Substitutions in a nanobody against a Rhodocyclales response regulator

The target was a response regulator from Rhodocyclales: MPSPATILLVDDSRASRMLCASVMRSQRPDLNLLEAGNGEAALEILSTARPDLAVLDMNMPGISGLELAEKIRVSHPDITLALLTANVQEAIQRRAAGLGVRFFRKPIGEAVISDILQLLD

The starting binder was a 118-residue nanobody: QVQLVESGGGLVQAGGSLRLSCAASRSISSLFLMGWYRQAPGKQRELVADILGLGSTDYADSVKGRFTIARDNAKNTAYLQMNSLKPEDTAVYYCNAFSSRNPGEELWGQGTQVTVSS

Predicted starting complex, target first:
């Protein structure tokens, strides 16, 4: 039996993280979920954990989700990255693609979460 | 409100160099993506180069190897070093940035003219 997948959720909105986690667990009850409220906290978690997937919000205080993705690609190139954001500007999507980050649009719901979870397969 | 002001444009002979600067009225640490676009008469505005906060860069194919983008957060400034200039580089160059503090906010400078004579 394969080990449960581990997902790191990074979003400065506790409500968004709770909704995302709830929908993810409803679709895959055996996920191991790690949470961070900002980029610094996310990097601290990554110093001791190796998630299979990190789901990043774009607009956060401190560093943006795209800046966080840039850091993760340098330090942890093997982690699958998804950007889940209300921000759909072309420049952001292009730079996400250049970093090998999969781009997903808010609002959080069953369909977008299903698509994100397929990245584990 | 963050303002972007370009400088360093002008007239230069083919083969010459110019350095464009884009000064921000506030700290650029909240500007997660800064870049330069250009627009020649009768053409669409096109990406020239952009740079992320840690220095990851992207360049238009037409300028690779000739242009270099950099940012200096201590001076609240982004730079475009333009070497080996060609007449086809003649355009108005615009600084562009995106702020993480105000989601979706896209910022533009007023533009600076670069003219490359043959």
């Amino acid at each position: 039996m394969p080990s449960p997948a581990t997902i790191l959720l990074v979003d400065d909105s506790r409500a968004s993280r709770m909704l995302c986690a709830s929908v993810m667990r409803s679709q895959r009850p055996d996920l191991n979920l790690l949470e961070a409220g900002n980029g610094e906290a996310a990097l601290e978690i990554l110093s001791t954990a190796r998630p299979d997937l990190a789901v990043l919000d774009m607009n956060m205080p401190g560093i943006s989700g795209l800046e966080l993705a840039e850091k993760i690609r340098v330090s942890h190139p093997d982690i699958t990255l998804a950007l889940l954001t209300a921000n759909v500007q072309e420049a952001i999507q292009r730079r996400a693609a250049g970093l090998g980050v999969r781009f997903f649009r808010k609002p959080i719901g069953e369909a977008v979460i299903s698509d994100i979870l397929q990245l584990l397969d | 409100q963050v303002q972007l002001v370009e400088s360093g444009g002008g007239l230069v002979q083919a083969g010459g160099s110019l350095r464009l600067s884009c000064a921000a009225s506030r700290s650029i640490s909240s500007l997660f993506l800064m870049g330069w676009y250009r627009q020649a008469p009768g053409k669409q505005r096109e990406l020239v180069a952009d740079i992320l906060g840690l220095g990851s860069t992207d360049y238009a194919d037409s300028v690779k190897g000739r242009f270099t983008i950099a940012r200096d957060n201590a001076k609240n400034t982004a730079y475009l070093q333009m070497n080996s200039l060609k007449p086809e580089d003649t355009a108005v160059y615009y600084c562009n940035a995106f702020s993480s503090r105000n989601p979706g906010e896209e910022l533009w400078g007023q533009g600076t003219q670069v003219t490359v004579s043959s």

The site spanned two target helices and their neighboring loops. One helix carried L66 and the acidic E67 and E70, while the other carried A91, I92 and the basic R94 and R95. The loops supplied M58, N59, S64 and Q89. All three of the nanobody's binding loops, CDR1 to CDR3, reached this surface. Residues are numbered sequentially along each chain, not by an antibody scheme.

All structures and effects on binding were inferred from computer predictions, not measured. Each mutant was made from the best design so far and compared with it.

Mutant 1. F32Y and L52H changed two hydrophobic binder residues. F32, in CDR1, lay against target M58, S64, L66, E67 and I92, and L52, in CDR2, against L66, E70 and R95. Grafting the pair onto the starting design greatly loosened its predicted grip, and the mutant could not be placed reliably on the target. Both substitutions put polar groups near target L66, where burying them may have been costly.

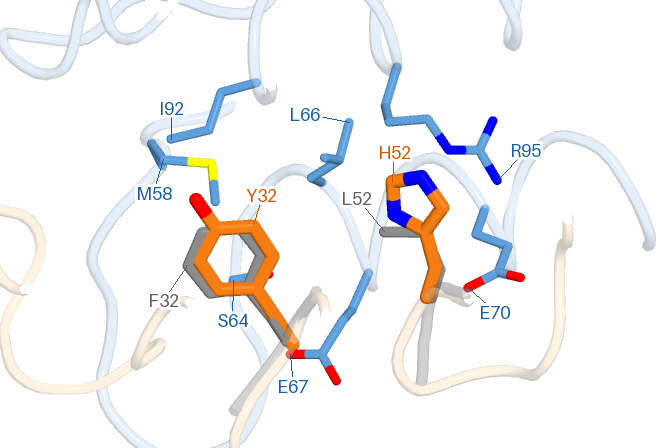
F32Y and L52H overlaid on the earlier pose, with old side chains gray, new ones orange, and target residues including M58, L66 and R95 blue. In every panel, a dashed line is a polar contact in that particular model; the text goes by what most predictions agree on, which may be fewer bonds.

Mutant 2. L33M altered a leucine touching target A91 and R95, and D50K reversed the charge of an aspartate that formed salt bridges with target R94 and R95. Together they were expected to weaken binding severely. No dependable pose emerged. A lysine facing two arginines probably turned attraction into repulsion, although the methionine may also have contributed.

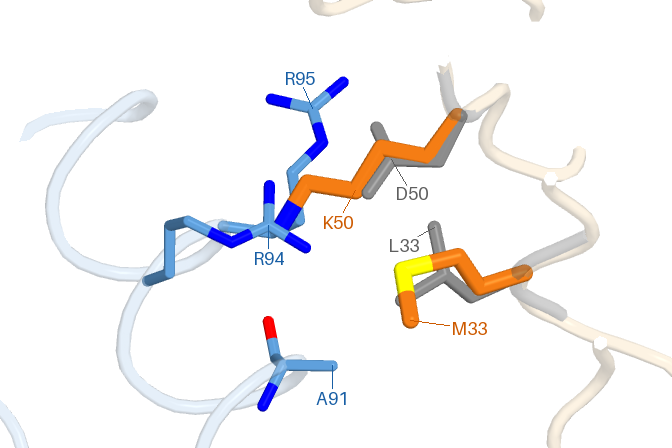
L33M and D50K overlaid on the earlier pose, beside target A91, R94 and R95.

Mutant 3. S29T changed a CDR1 serine with no steady target contact, while F32E replaced the ring lying against target M58, L66 and I92. The pair made predicted binding weaker and left the binder's position uncertain. Glutamate would give up the aromatic packing and bring a negative charge near target E67, making it the likelier cause.

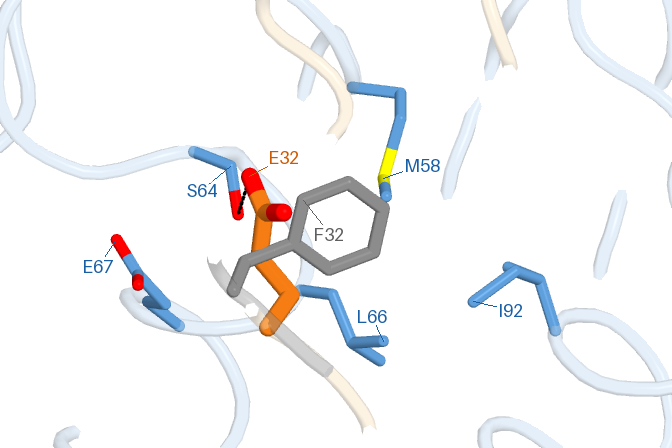
F32E with target M58, S64, L66, E67 and I92.

Mutant 4. L54H and S56E both fell in CDR2. L54 rested on target E70 and K71 and made a backbone hydrogen bond to E70, while S56 hydrogen-bonded to E70 and R95. What the pair produced was much weaker modelled binding. There was no trustworthy pose to inspect, but placing another carboxylate beside target E70 was plausibly unfavorable.

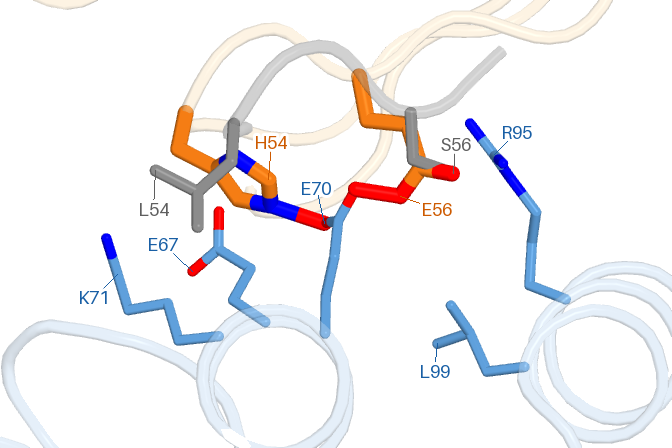
L54H and S56E with target E67, E70, K71, R95 and L99.

Mutant 5. S56K replaced the same serine, alongside P103Y and E106D in CDR3, where P103 touched target N59 and E106 grazed Q89. Adding these to the starting design improved its predicted grip, and all three were carried forward. K56 kept the backbone hydrogen bond to target R95 and reached L99, but lost the contacts with E70. Y103 and D106 kept their predecessors' partners, and binder framework residue L47 now met target R94. Lysine's long hydrocarbon stem may have suited L99, though its share of the gain could not be separated.

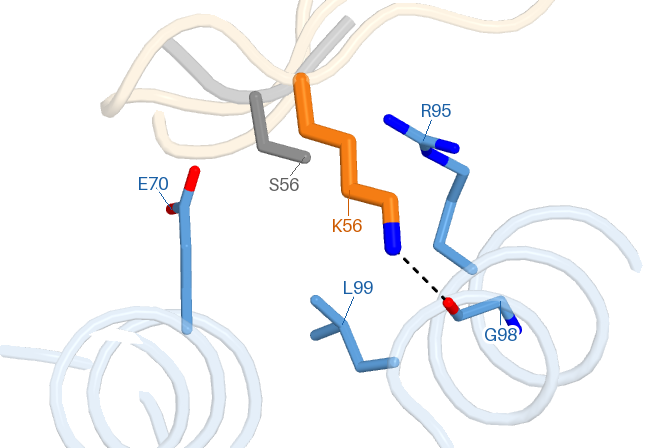
S56K with target E70, R95, G98 and L99.

Mutant 6. D50Q neutralized the aspartate paired with target R94 and R95, and F98K replaced a CDR3 ring resting on target Q89, A91 and I92. The two were expected to weaken binding sharply relative to mutant 5, and no convincing complex was found. Glutamine cannot form salt bridges, and lysine would put a charge on a largely nonpolar patch, so either could have been responsible.

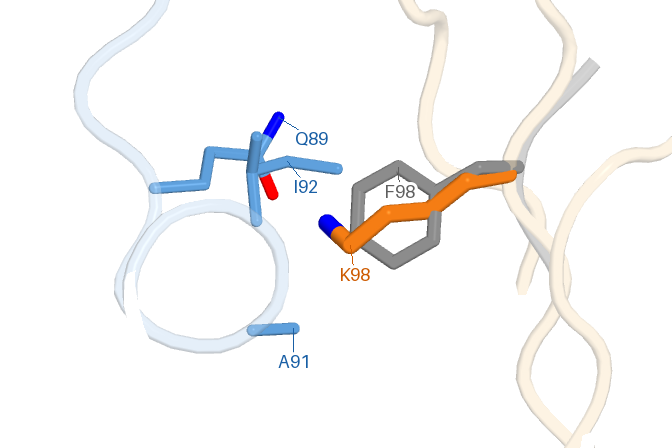
F98K overlaid on the earlier pose, beside target Q89, A91 and I92.

Mutant 7. F32Y, G53N and Y103F changed one residue in each binding loop. F32 sat against the patch around target M58 and L66, the G53 backbone hydrogen-bonded to target E70, and Y103 touched N59. The combination made computed binding far weaker, with no settled pose. The tyrosine hydroxyl may have been hard to bury at position 32, but the other substitutions could not be cleared.

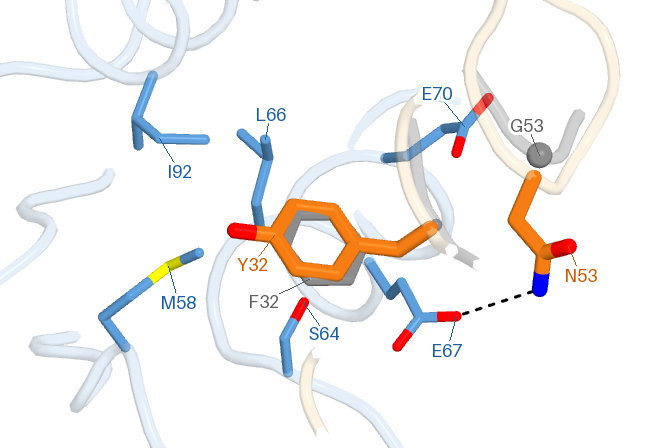
F32Y and G53N with target residues including M58, L66, E67 and E70.

Mutant 8. L52I moved the branch point of a side chain touching target L66, E70, R95 and L99, while Y103V shrank the residue against N59. What they produced was weaker predicted binding. I52 nevertheless kept the same partners, V103 touched target N59 and A86, and binder K56 gained a backbone hydrogen bond to E70. The contacts did not explain the loss, a reminder that touching the same residues need not mean fitting them equally well.

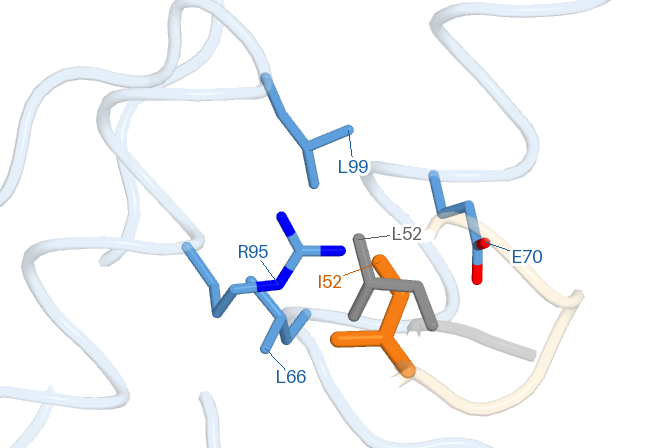
L52I with target L66, E70, R95 and L99.

Mutant 9. L52Y enlarged that same leucine, which touched both target helices, and D58S removed a CDR2 salt bridge to target R94. Grafting them onto the best design so far loosened its modelled grip considerably. The mutant's placement was unreliable. Crowding at position 52 and the lost charge pair were both reasonable explanations.

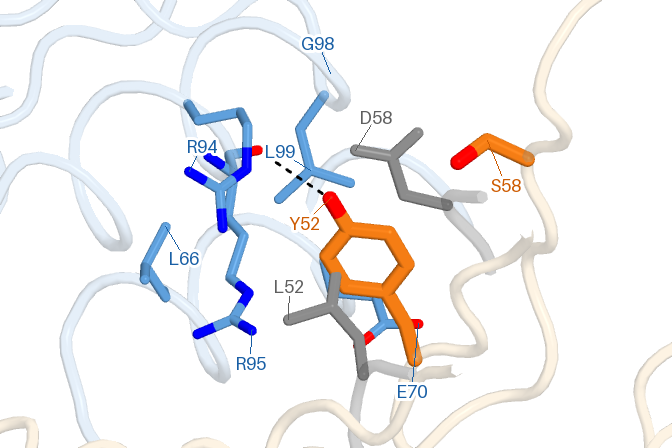
L52Y and D58S with target residues including L66, E70, R94 and R95.

Mutant 10. F32Y and F98Y each added a hydroxyl to a binder phenylalanine, the first beside target M58, L66 and I92, the second beside Q89, A91 and I92. They were expected to weaken binding greatly, and no clear pose resulted. Such a large effect from two added oxygen atoms suggested that at least one ring occupied a snug spot with little tolerance for a polar tip.

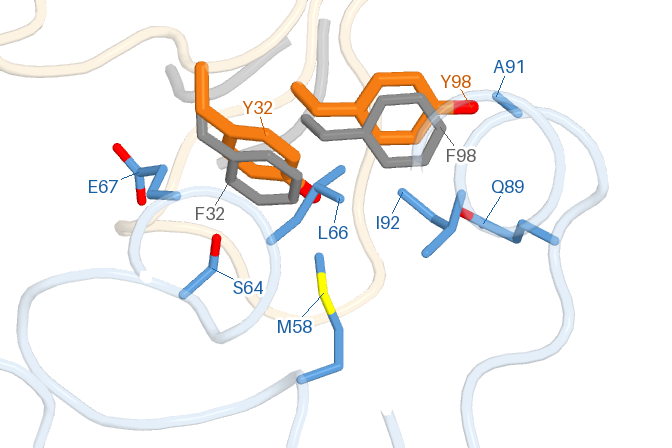
F32Y and F98Y with target residues including M58, L66, Q89 and I92.

Mutant 11. L54N replaced the leucine lying on target E70 and K71, and D58Y replaced the aspartate paired with R94. These made predicted binding much weaker and left the geometry unresolved. Asparagine probably covered the hydrocarbon stems of E70 and K71 less well than leucine, and tyrosine offered R94 no opposite charge.

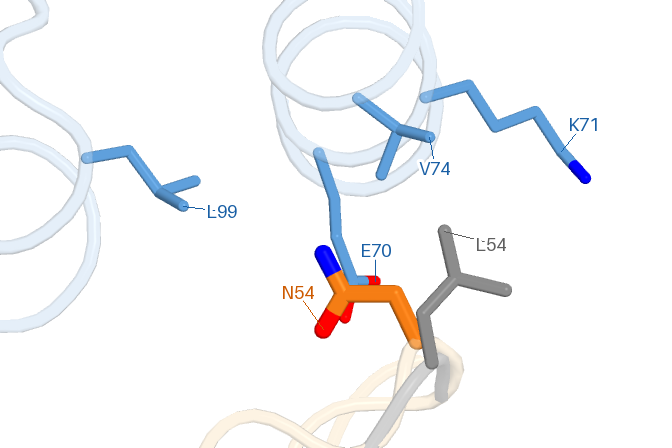
L54N overlaid on the earlier pose, beside target E70, K71, V74 and L99.

Mutant 12. L52E, F98S and Y103R altered the leucine between target L66 and R95, the ring on A91 and I92, and the tyrosine on N59. What the three produced was far weaker computed binding, without a credible pose. Trading so much packing surface for charged or small polar groups likely undermined several parts of the interface at once.

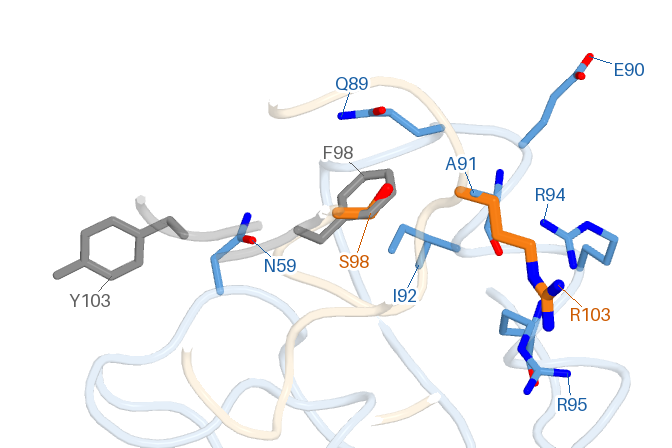
F98S and Y103R overlaid on the earlier pose, with target residues including N59, Q89, A91 and I92.

Mutant 13. F32Y, at the patch around target L66, was paired with S100V in CDR3, where the serine hydrogen-bonded to the backbone of target G62 and touched S64. Adding them to the best design so far greatly loosened its predicted grip. The new contacts could not be read with confidence. Valine has no hydroxyl to preserve that hydrogen bond, but every mutant containing F32Y had fared similarly, so S100V could not be blamed on this evidence.

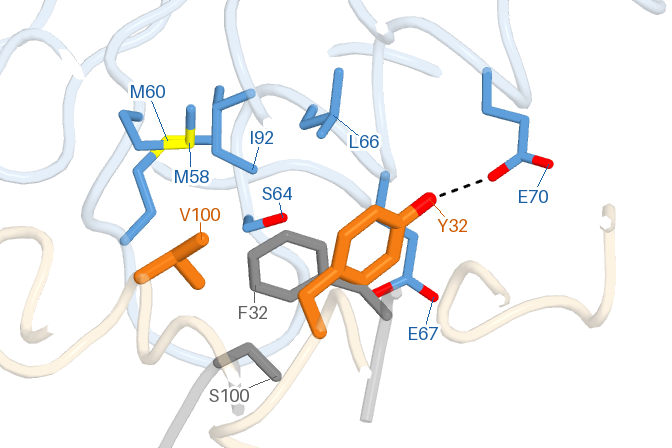
F32Y and S100V with target residues including M58, M60, S64 and L66.

Mutant 14. K56F replaced the lysine that touched target L99 and bonded through its backbone to R95, while F98V shortened the side chain on Q89, A91 and I92. The pair was expected to weaken binding. The binder shifted, with F56 keeping the backbone bond but lying on target E67, E70 and K71, and V98 no longer reaching A91. Binder F32 lost target L66, E67 and I92 while gaining N59. Other new contacts, including a hydrogen bond from binder Y37 to target R94, apparently did not repay the lost hydrophobic packing.

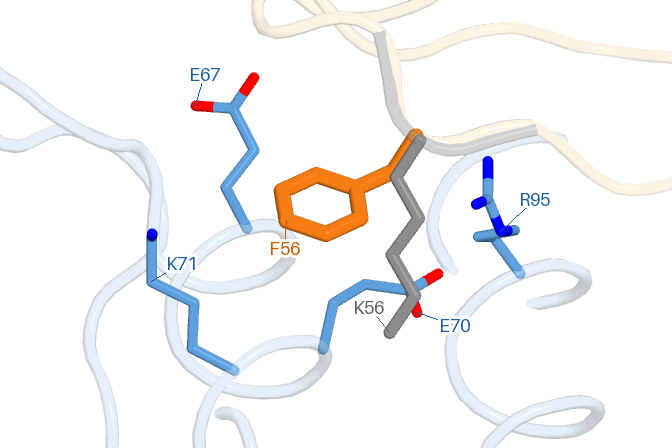
K56F with target E67, E70, K71 and R95, the earlier binder overlaid on the new pose.

Mutant 15. S100D put an acid in place of the serine beside target G62 and S64, and Y103P restored the original proline against N59. These made predicted binding stronger than that of mutant 5, and both were kept. P103 touched target M58 and N59 and made a backbone hydrogen bond to N87. D100 sat near the like-charged target E67, which would ordinarily be unfavorable and did not explain the gain. The pair may instead have seated CDR3 better against the target's loops.

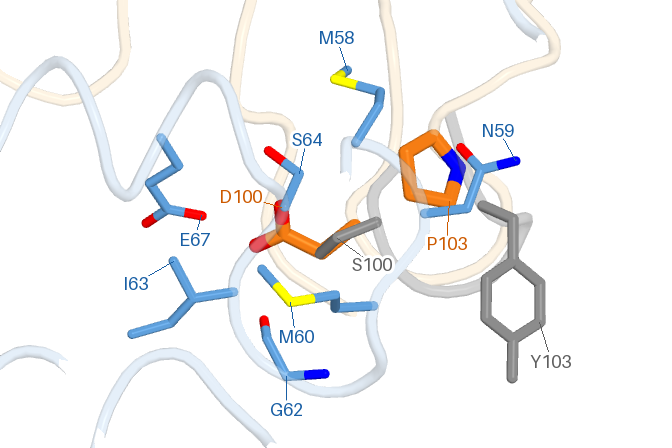
S100D and Y103P with target residues including M58, N59, G62, S64 and E67.

Mutant 16. L52D replaced the leucine against target L66, E70, R95 and L99, and E105T changed a CDR3 residue that only brushed Q89. What they produced was much weaker modelled binding than that of mutant 15, with no reliable placement. L52D was the likelier cause, since a short, charged side chain would lose nonpolar contact and sit near the acidic E70.

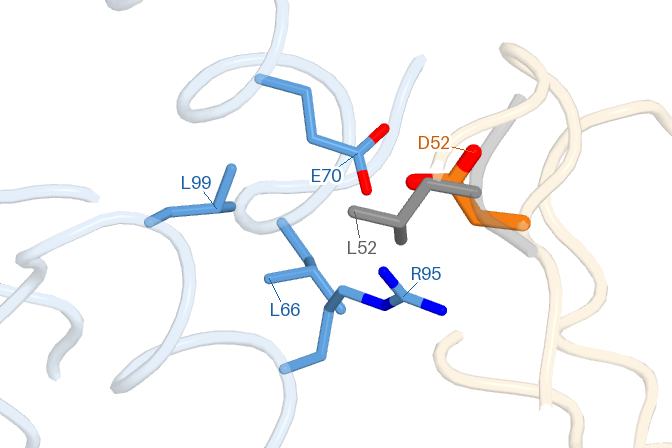
L52D with target L66, E70, R95 and L99.

Mutant 17. L52M, L54K and D58L changed the CDR2 leucine spanning the target helices, the leucine on target E70 and K71, and the aspartate paired with R94. Grafting them onto the best design so far severely loosened its computed grip, and the pose became uncertain. Methionine kept position 52 nonpolar, but its different shape, the charge at 54 or the missing salt bridge could each have mattered.

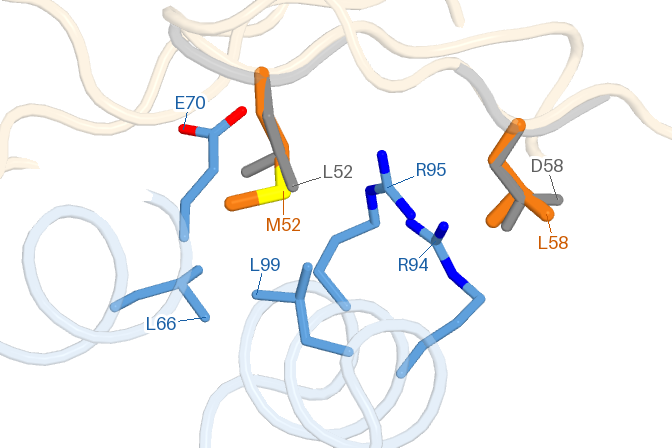
L52M and D58L overlaid on the earlier pose, beside target L66, E70, R94, R95 and L99.

Mutant 18. G53H added a side chain where the binder's backbone bonded to target E70, and K56N shortened the lysine contacting R95 and L99. The pair was expected to improve binding, and both were retained. H53 kept the bond to E70 and lay against target E67, N56 kept the backbone bond to R95 while giving up L99, and binder S30 gained a hydrogen bond to E67. Fuller engagement of E67 was a plausible reason, although neither substitution was tested alone.

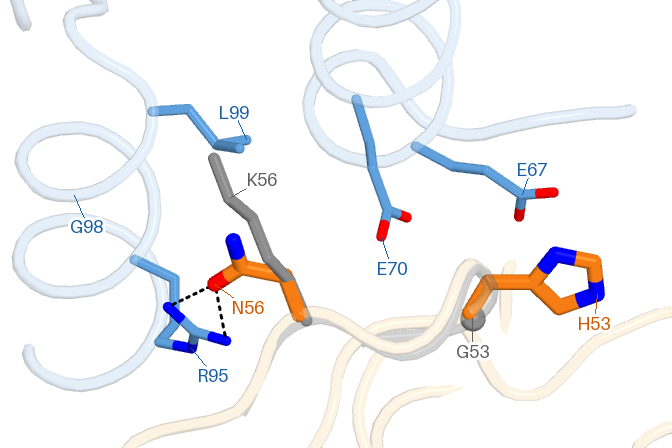
G53H and K56N with target E67, E70, R95, G98 and L99.

Mutant 18 was the best design overall, with a confidently modelled interface and far better predicted binding than the start. Its net substitutions were G53H, S56N, S100D and E106D. In this complex, binder D100 remained near target E67 but also touched I63 and hydrogen-bonded to the backbone and side chain of S64, which may have offset the repulsion.

Its sequence was: QVQLVESGGGLVQAGGSLRLSCAASRSISSLFLMGWYRQAPGKQRELVADILHLGNTDYADSVKGRFTIARDNAKNTAYLQMNSLKPEDTAVYYCNAFSDRNPGEDLWGQGTQVTVSS

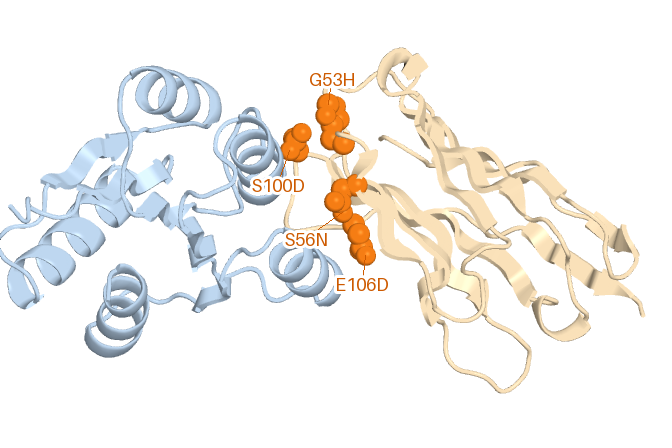
The whole final complex, with the target pale blue, the binder pale orange, and side chains that differ from the start as orange spheres.

The predictions favored a binder with a closely fitted hydrophobic center: F32 against target M58 and L66, L52 between L66, E70, R95 and L99, and F98 on Q89, A91 and I92. Beside these, they favored L54 on target E70 and K71, and the acidic D50 and D58 facing the basic patch of R94 and R95. Every mutant that altered one of these six binder positions fared worse, though substitutions always came in groups, so each individual preference remained an inference.

The predicted gains came around that center. The favored combination had histidine at binder position 53 against target E67, a polar residue at 56 that kept its backbone bond to R95, a hydrogen-bonding side chain at 100 near S64, and proline at 103 against M58 and N59. The predictions argued against adding hydroxyls or charges to the central hydrophobic residues, reshaping them even conservatively, or removing the acids that faced the target's arginines.